# Fitting a minibinder around a ferredoxin's tryptophan

A tryptophan sits on a strand of the 2Fe-2S ferredoxin from Nitriliruptoria, offering a broad aromatic surface in a neighborhood rich in acidic side chains. That patch was the target for a 79-residue minibinder. Every verdict on binding here is a prediction, and the structures too were computed rather than measured.

The target sequence: MTESNTHRVAGAASLAPGEVRLLELGGQRVCLARTDDDELFAVDDICSHEEESLSEGWLDGSCIECPAHNSVFDLRTGEALTLPATEPVRTYPVTTDGDDVLVTV

The starting binder: GRVIVYLPRKRLAYRAIREFLRIARRRGQEVGRRARRVRLGGRVVYRVEAFLPSDLEAILREFLENPELRRNVLRYEIQ

Modelled complex:
């Protein structure tokens, strides 16, 4: 059984629609995004094709485009929607608690 | 607060994002950011916002020390 850890990100519930932030949670780089539809998603920050940061990418709807070769990932599922990436990125449960965000990695 | 820059090409918007992150990390600040394709006077441009707790003017000044960004920023704001 692999234990997961829930991290509290203080004040992150105020993330604006369209805002992306890089989190460092127990040594894990996590891309946190709030969509224009007010949904929160957390995914691995490292693109599955290249070692590029998704938090430096382009958020459009519930998808994020990697800055290196423009692979697009679905934030809900982690699925790579366009080439050159073919492997998904991991997704993490995320919820709000008052002013804070809880991310389970 | 927010530091906002407008750039003529998407590739420059990506560079702006990276530059804001570099500057904020060196200053020990958490930074959120948002990037949008927008119209400015009938022209499609790219608005990049850095969400910062403090030092907005200093961060913009340092951002504009990058020659490529300084040369290409169409407009900037602090809010």
């Amino acid at each position: 059984m692999t234990e997961s850890n829930t991290h509290r990100v203080a004040g992150a519930a105020s993330l604006a629609p369209g805002e992306v932030r890089l989190l460092e949670l127990g040594g894990q780089r996590v891309c946190l995004a709030r969509t224009d539809d007010d949904e929160l998603f957390a995914v691995d920050d490292i693109c599955s094709h290249e070692e590029e940061s998704l938090s430096e990418g382009w958020l459009d709807g519930s998808c994020i485009e990697c800055p290196a070769h423009n692979s697009v990932f679905d934030l809900r599922t982690g699925e790579a929607l366009t080439l050159p990436a073919t492997e998904p990125v991991r997704t993490y449960p995320v919820t709000t608690d008052g002013d804070d965000v809880l991310v389970t990695v | 607060g927010r530091v906002i820059v407008y750039l003529p090409r998407k590739r420059l918007a990506y560079r702006a994002i990276r530059e804001f992150l570099r500057i904020a990390r060196r200053r020990g600040q958490e930074v959120g950011r948002r990037a949008r394709r927008v119209r400015l006077g009938g022209r499609v441009v790219y608005r990049v916002e850095a969400f910062l707790p403090s030092d907005l003017e200093a961060i913009l000044r340092e951002f504009l020390e990058n020659p490529e960004l300084r040369r290409n920023v169409l407009r900037y704001e602090i809010q």

In the starting model, the binder's K10, A13, Y14, A35 and Y46 gathered around the tryptophan, target W58. The binder's first helix faced target glutamates E52, E56 and E65, its second strand paired with the backbone of target V20, and its third strand reached target A16 and E19. Each mutant was made from the best design so far, the incumbent, and compared with it.

## 1. Y to R at position 14, Y to I at position 46

Per the model, these mutations probably impaired recognition of the target. On the first helix, Y14 had rested against target G57, W58 and P67 and hydrogen-bonded to E65. Arginine stayed against P67, bonded to its backbone and made a salt bridge with target E52, but gave up the other contacts. On the third strand, I46 still touched W58. Less aromatic packing around the tryptophan may have been the cost, and the starting design stayed.

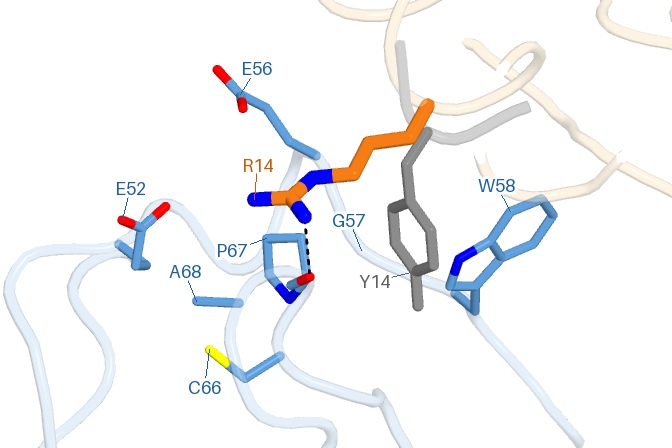
Y to R at position 14 near target E52, W58 and P67, with the old side chain gray, the new one orange and target residues blue. The close-ups each come from a single predicted structure, whose polar contacts are dashed; the text goes by what most predictions agree on, which may be fewer bonds.

## 2. R to W at position 25, Y to A at position 46

The predicted outcome for engagement of the target was a loss, so neither mutation was kept. Replacing R25 on the first helix removed a positive charge close to target R29, but the new tryptophan found no steady partner. A46 only grazed target W58, and binder A13 lost contact with it too. That thinner packing plausibly outweighed a new contact between binder R33 and target S55.

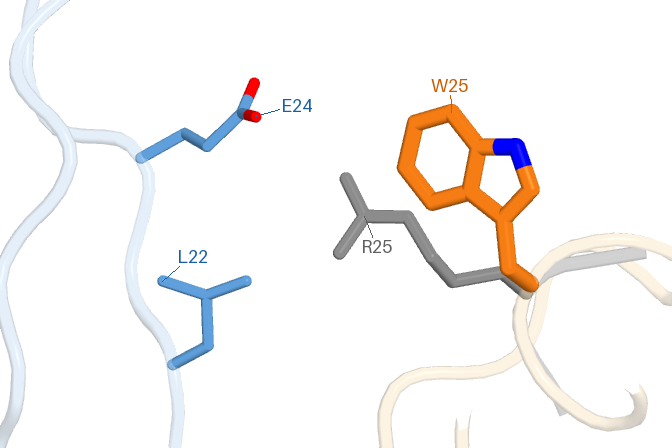
R to W at position 25, with target L22 and E24.

## 3. V to E at position 31, R to Y at position 34

Given this pair, the model expected greatly diminished binding, and the incumbent stood. V31, in a loop, had only brushed target V20 and R21. R34, on the second strand, had hydrogen-bonded to the backbone of target P17 and lain against G18. The mutant could not be placed reliably, so disruption of that bond is only a possible cause.

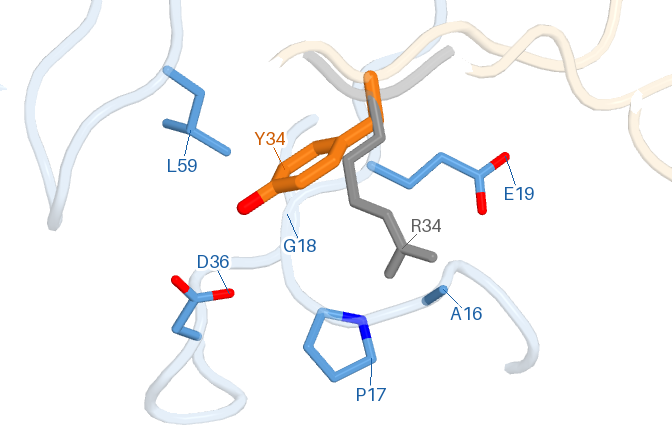
R to Y at position 34, overlaid on the incumbent's pose near target P17 and G18.

## 4. L to A at position 21, Y to E at position 46

Computationally, this mutant bound far less favorably than the incumbent and was dropped. L21 on the first helix had leaned on target E56, and Y46 on target W58. No dependable pose emerged, but alanine would shorten the helix's reach, while glutamate would exchange a ring for a negative charge facing an already acidic site.

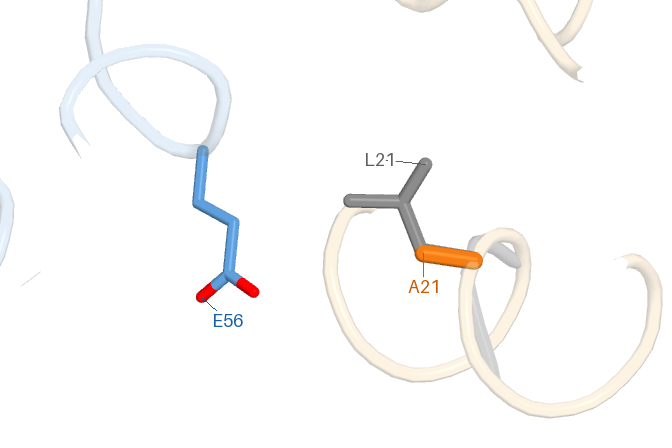
L to A at position 21, overlaid on the incumbent's pose beside target E56.

## 5. Y to M at position 14, R to K at position 33

According to the model, these mutations probably enhanced recognition, and the mutant became the incumbent. M14 preserved the packing against target G57, W58 and P67, without the hydrogen bond to E65. On the second strand, K33 kept the backbone pairing with target V20 and the bond to G57's backbone, lost the bond to S55 and settled against E56. Binder R25 also no longer sat near target R29. The lysine's fit or the reduced repulsion may have helped, but neither mutation was tested alone.

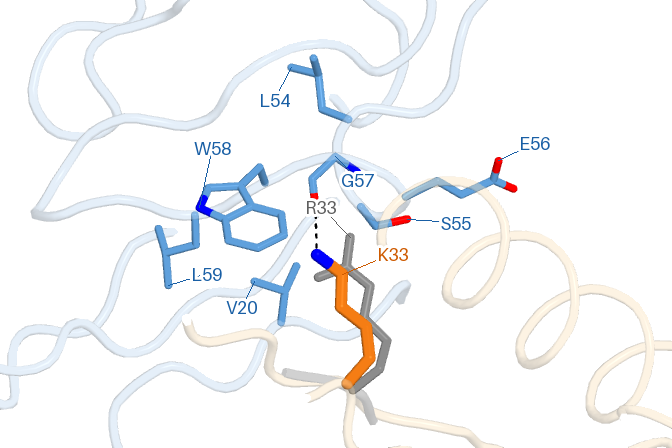
R to K at position 33, with target V20, S55, E56 and G57.

## 6. R to M at position 34, R to Y at position 36

For predicted engagement, the result was a large loss, and both arginines stayed. Each had reached from the second strand to hydrogen-bond with the backbone of target P17, and R36 had also formed a salt bridge with target D36. The mutant's position was uncertain, but neither replacement could supply a positive charge for that aspartate.

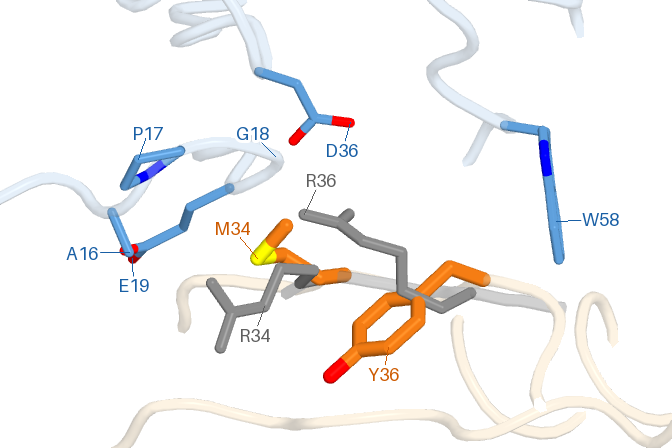
R to M at position 34 and R to Y at position 36, overlaid on the incumbent's pose near target P17, G18 and D36.

## 7. R to K at position 36

With this single mutation, the model expected improved binding, and K36 was carried forward. Lysine retained the salt bridge with target D36 and gave up the hydrogen bond to the backbone of P17. This suggests that the charge mattered more here than the extra bond, although the contacts do not explain why lysine came out ahead.

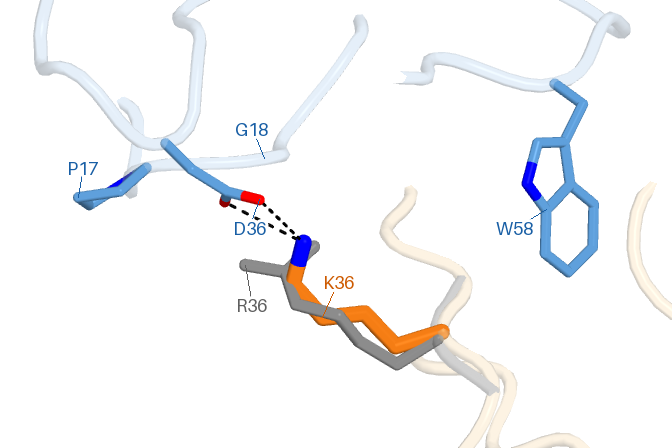
R to K at position 36, with target P17 and D36.

## 8. M to F at position 14, K to Y at position 33

In the computation, the binder carrying these rings bound unfavorably compared with the incumbent, which remained in place. F14 touched the same target residues as methionine had. Y33 kept the lysine's contacts and added packing and a backbone hydrogen bond at target S55. Those contacts do not account for the decline, though losing a positive charge near target E56 might.

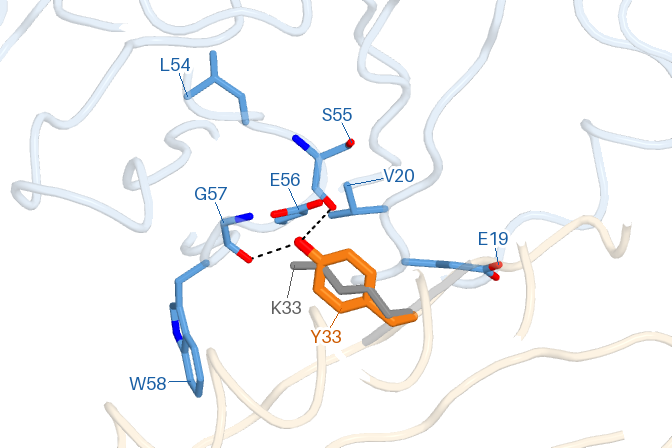
K to Y at position 33, with target V20, S55, E56 and G57.

## 9. R to K at position 25, F to H at position 51

Per the model, this pair probably impaired recognition severely, and it was set aside. In the current incumbent, R25 formed a salt bridge with target E56, while F51 on the third strand lay against target A16 and E19. Lysine conserves the charge with less reach, and histidine is smaller and more polar than phenylalanine. Without a trustworthy pose, the cause remained open.

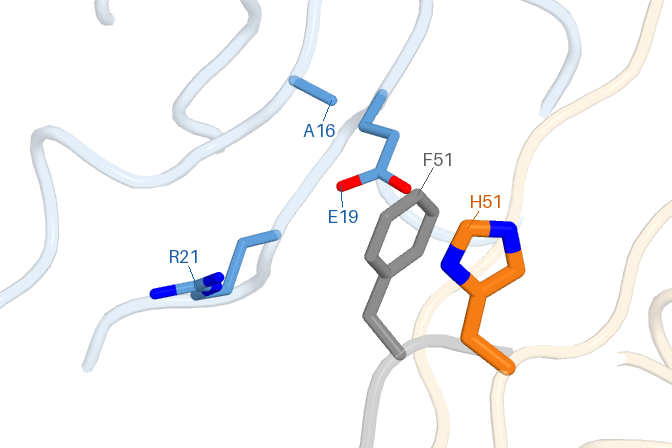
F to H at position 51, with target A16, E19 and R21.

## 10. K to L at position 10, K to V at position 36

The computed effect on engagement was a steep loss, so both lysines were retained. K10 on the first helix had lain along target W58 and paired with E65, while K36 had paired with target D36. The model could not settle on a placement, perhaps because hydrophobic replacements left those acids without their partners.

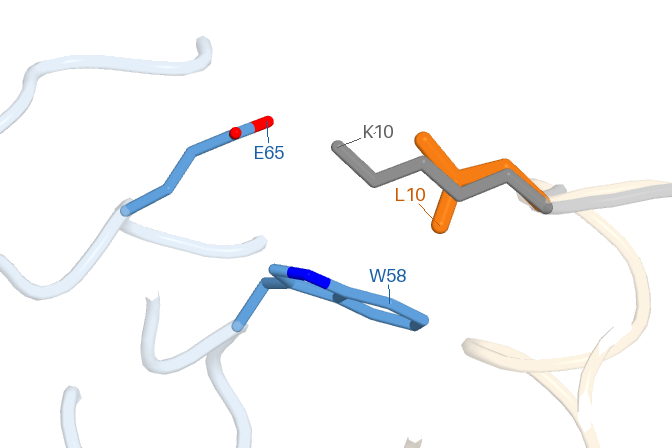
K to L at position 10, overlaid on the incumbent's pose beside target W58 and E65.

## 11. V to A at position 31, F to Y at position 51

Given these mutations, the model expected diminished binding, and the incumbent held. A31 skimmed target R21 as valine had, and Y51 met target A16 and E19 as phenylalanine had. Trimming the loop residue and adding a hydroxyl to the ring left no change in contacts that would explain the result.

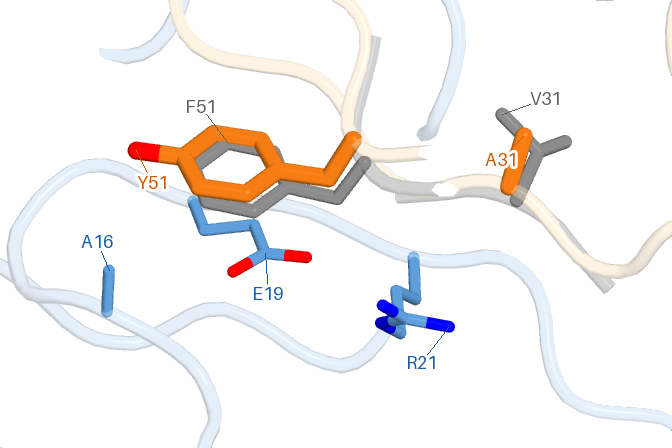
V to A at position 31 and F to Y at position 51, with target A16, E19 and R21.

## 12. E to K at position 30, K to M at position 36

Computationally, this mutant bound much less favorably than the incumbent and was discarded. E30, in a loop, had made only glancing contact with target R21, and lysine there could bring like charges together. Methionine at position 36 resembles lysine in shape but cannot make its salt bridge with target D36. Both explanations are inferences, since no reliable pose was found.

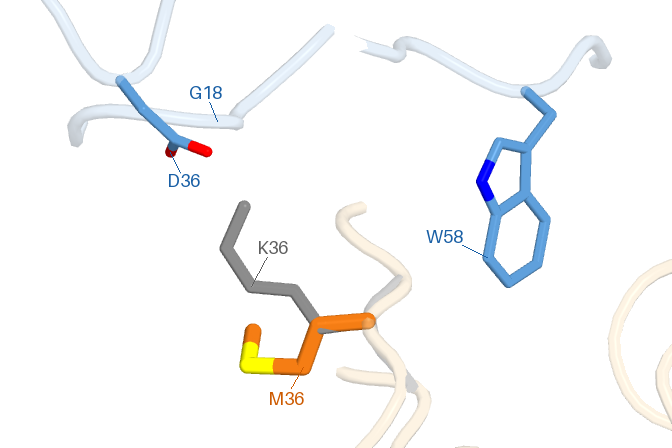
K to M at position 36, overlaid on the incumbent's pose near target G18, D36 and W58.

## 13. R to W at position 18

The model indicated that this mutation probably damaged recognition badly, so R18 stayed. The arginine had extended from the first helix to form a salt bridge with target E56. Although the mutant's pose was unresolved, the loss belonged to this position alone. A bulky, neutral ring seems a poor substitute for a flexible positive side chain among these glutamates.

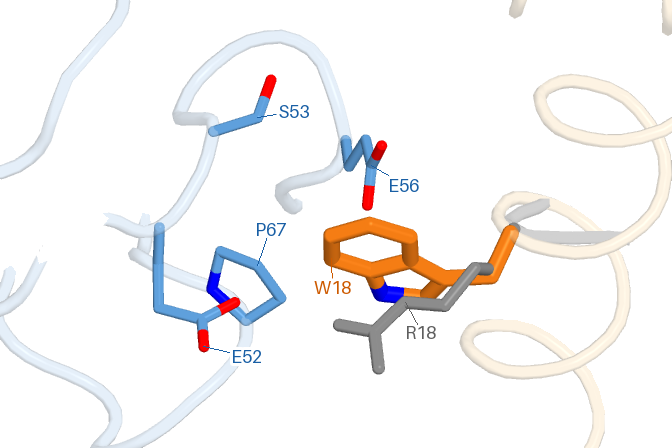
R to W at position 18, overlaid on the incumbent's pose near target E52 and E56.

## 14. R to M at position 9, M to Y at position 14

The predicted outcome for engagement was an improvement, making this mutant the incumbent. Position 9, in a loop, had no lasting target contact before or after. The returning Y14 covered target G57, W58 and P67 and restored the hydrogen bond to E65. That bond is a plausible contributor, but an indirect effect of M9 cannot be excluded.

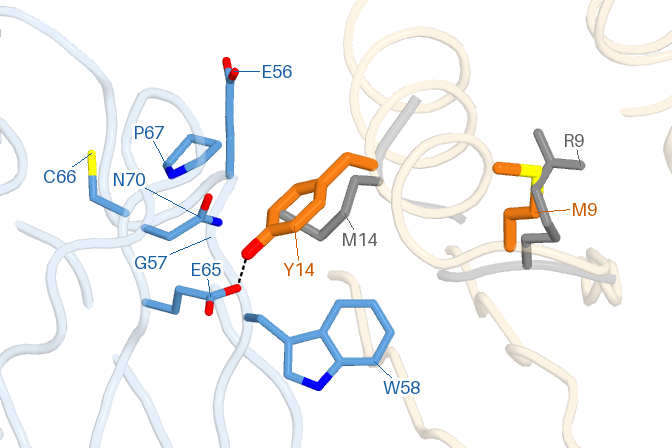
R to M at position 9 and M to Y at position 14, with target G57, W58, E65 and P67.

## 15. R to V at position 18, Y to L at position 46

With this pair, the model expected sharply diminished binding, and neither mutation was adopted. R18 had bridged to target E52 and E56 in the new incumbent, and Y46 had rested on target W58. There was no convincing pose to inspect, but valine cannot form salt bridges, and leucine may cover tryptophan less well than a ring does.

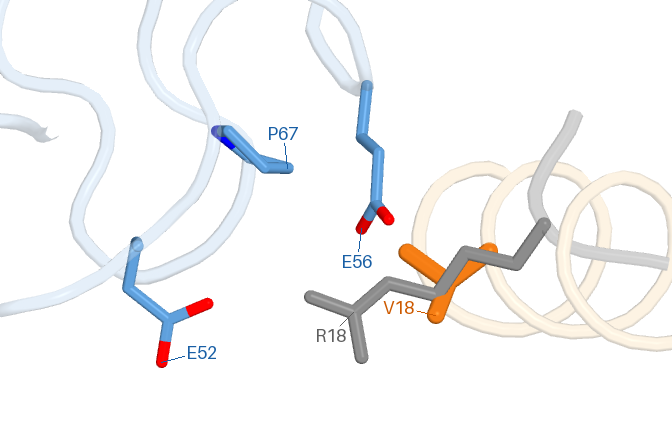
R to V at position 18, with target E52, E56 and P67.

## 16. K to E at position 10, Y to I at position 14

As modelled, this mutant bound far less favorably than the incumbent and was not kept. Glutamate would put a negative charge where K10 had paired with target E65, and isoleucine lacks the hydroxyl that Y14 had offered the same acid. Both original residues had also touched target W58. The placement was too uncertain to confirm which losses mattered.

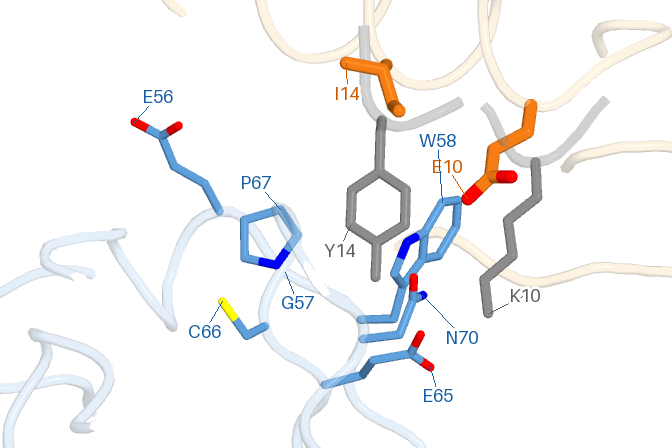
K to E at position 10 and Y to I at position 14, overlaid on the incumbent's pose near target W58, E65 and P67.

## What this target wants from a binder

The best design was mutant 14, with predicted binding far better than the start. It carried R to M at position 9, R to K at position 33 and R to K at position 36, with position 14 back at its original tyrosine.

The final sequence: GRVIVYLPMKRLAYRAIREFLRIARRRGQEVGKRAKRVRLGGRVVYRVEAFLPSDLEAILREFLENPELRRNVLRYEIQ

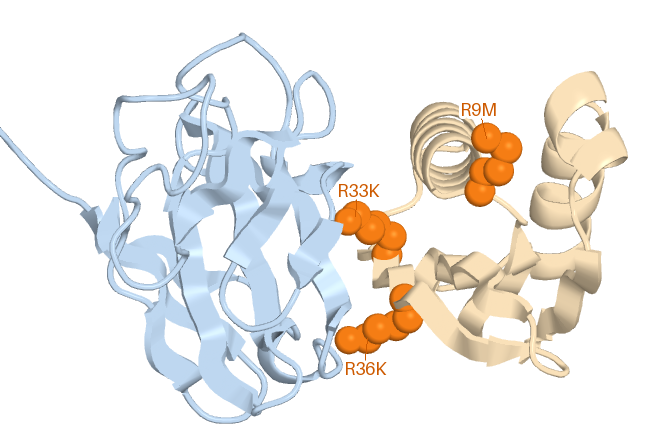
The final complex, with the target pale blue, the binder pale orange and side chains that differ from the start as orange spheres.

The predictions favor positive side chains facing the target's acids: binder K10 at E65, R18 at E52 and E56, and K36 at D36. The cleanest evidence came from single mutations, in which arginine far outperformed tryptophan at position 18 and lysine beat arginine at position 36. Every mutant that removed one of these charges fared far worse in the model, though most carried a second mutation.

Around target W58, the predictions favor small A13 and A35 alongside aromatic Y14 and Y46, with methionine also workable at position 14. Binder I17 and L21 supply aliphatic packing against target E56. Along the binder's strands, the favored arrangement has K33 pairing with the backbone of target V20, R34 bonding to that of P17, and F51 lying against A16 and E19.

Above all, the predictions argue against neutralizing positions 10, 18 and 36 or putting an acid opposite target E65. More tentatively, because these mutations always came in pairs, they discourage replacing R34, removing the ring at position 46 or making the ring at position 51 more polar.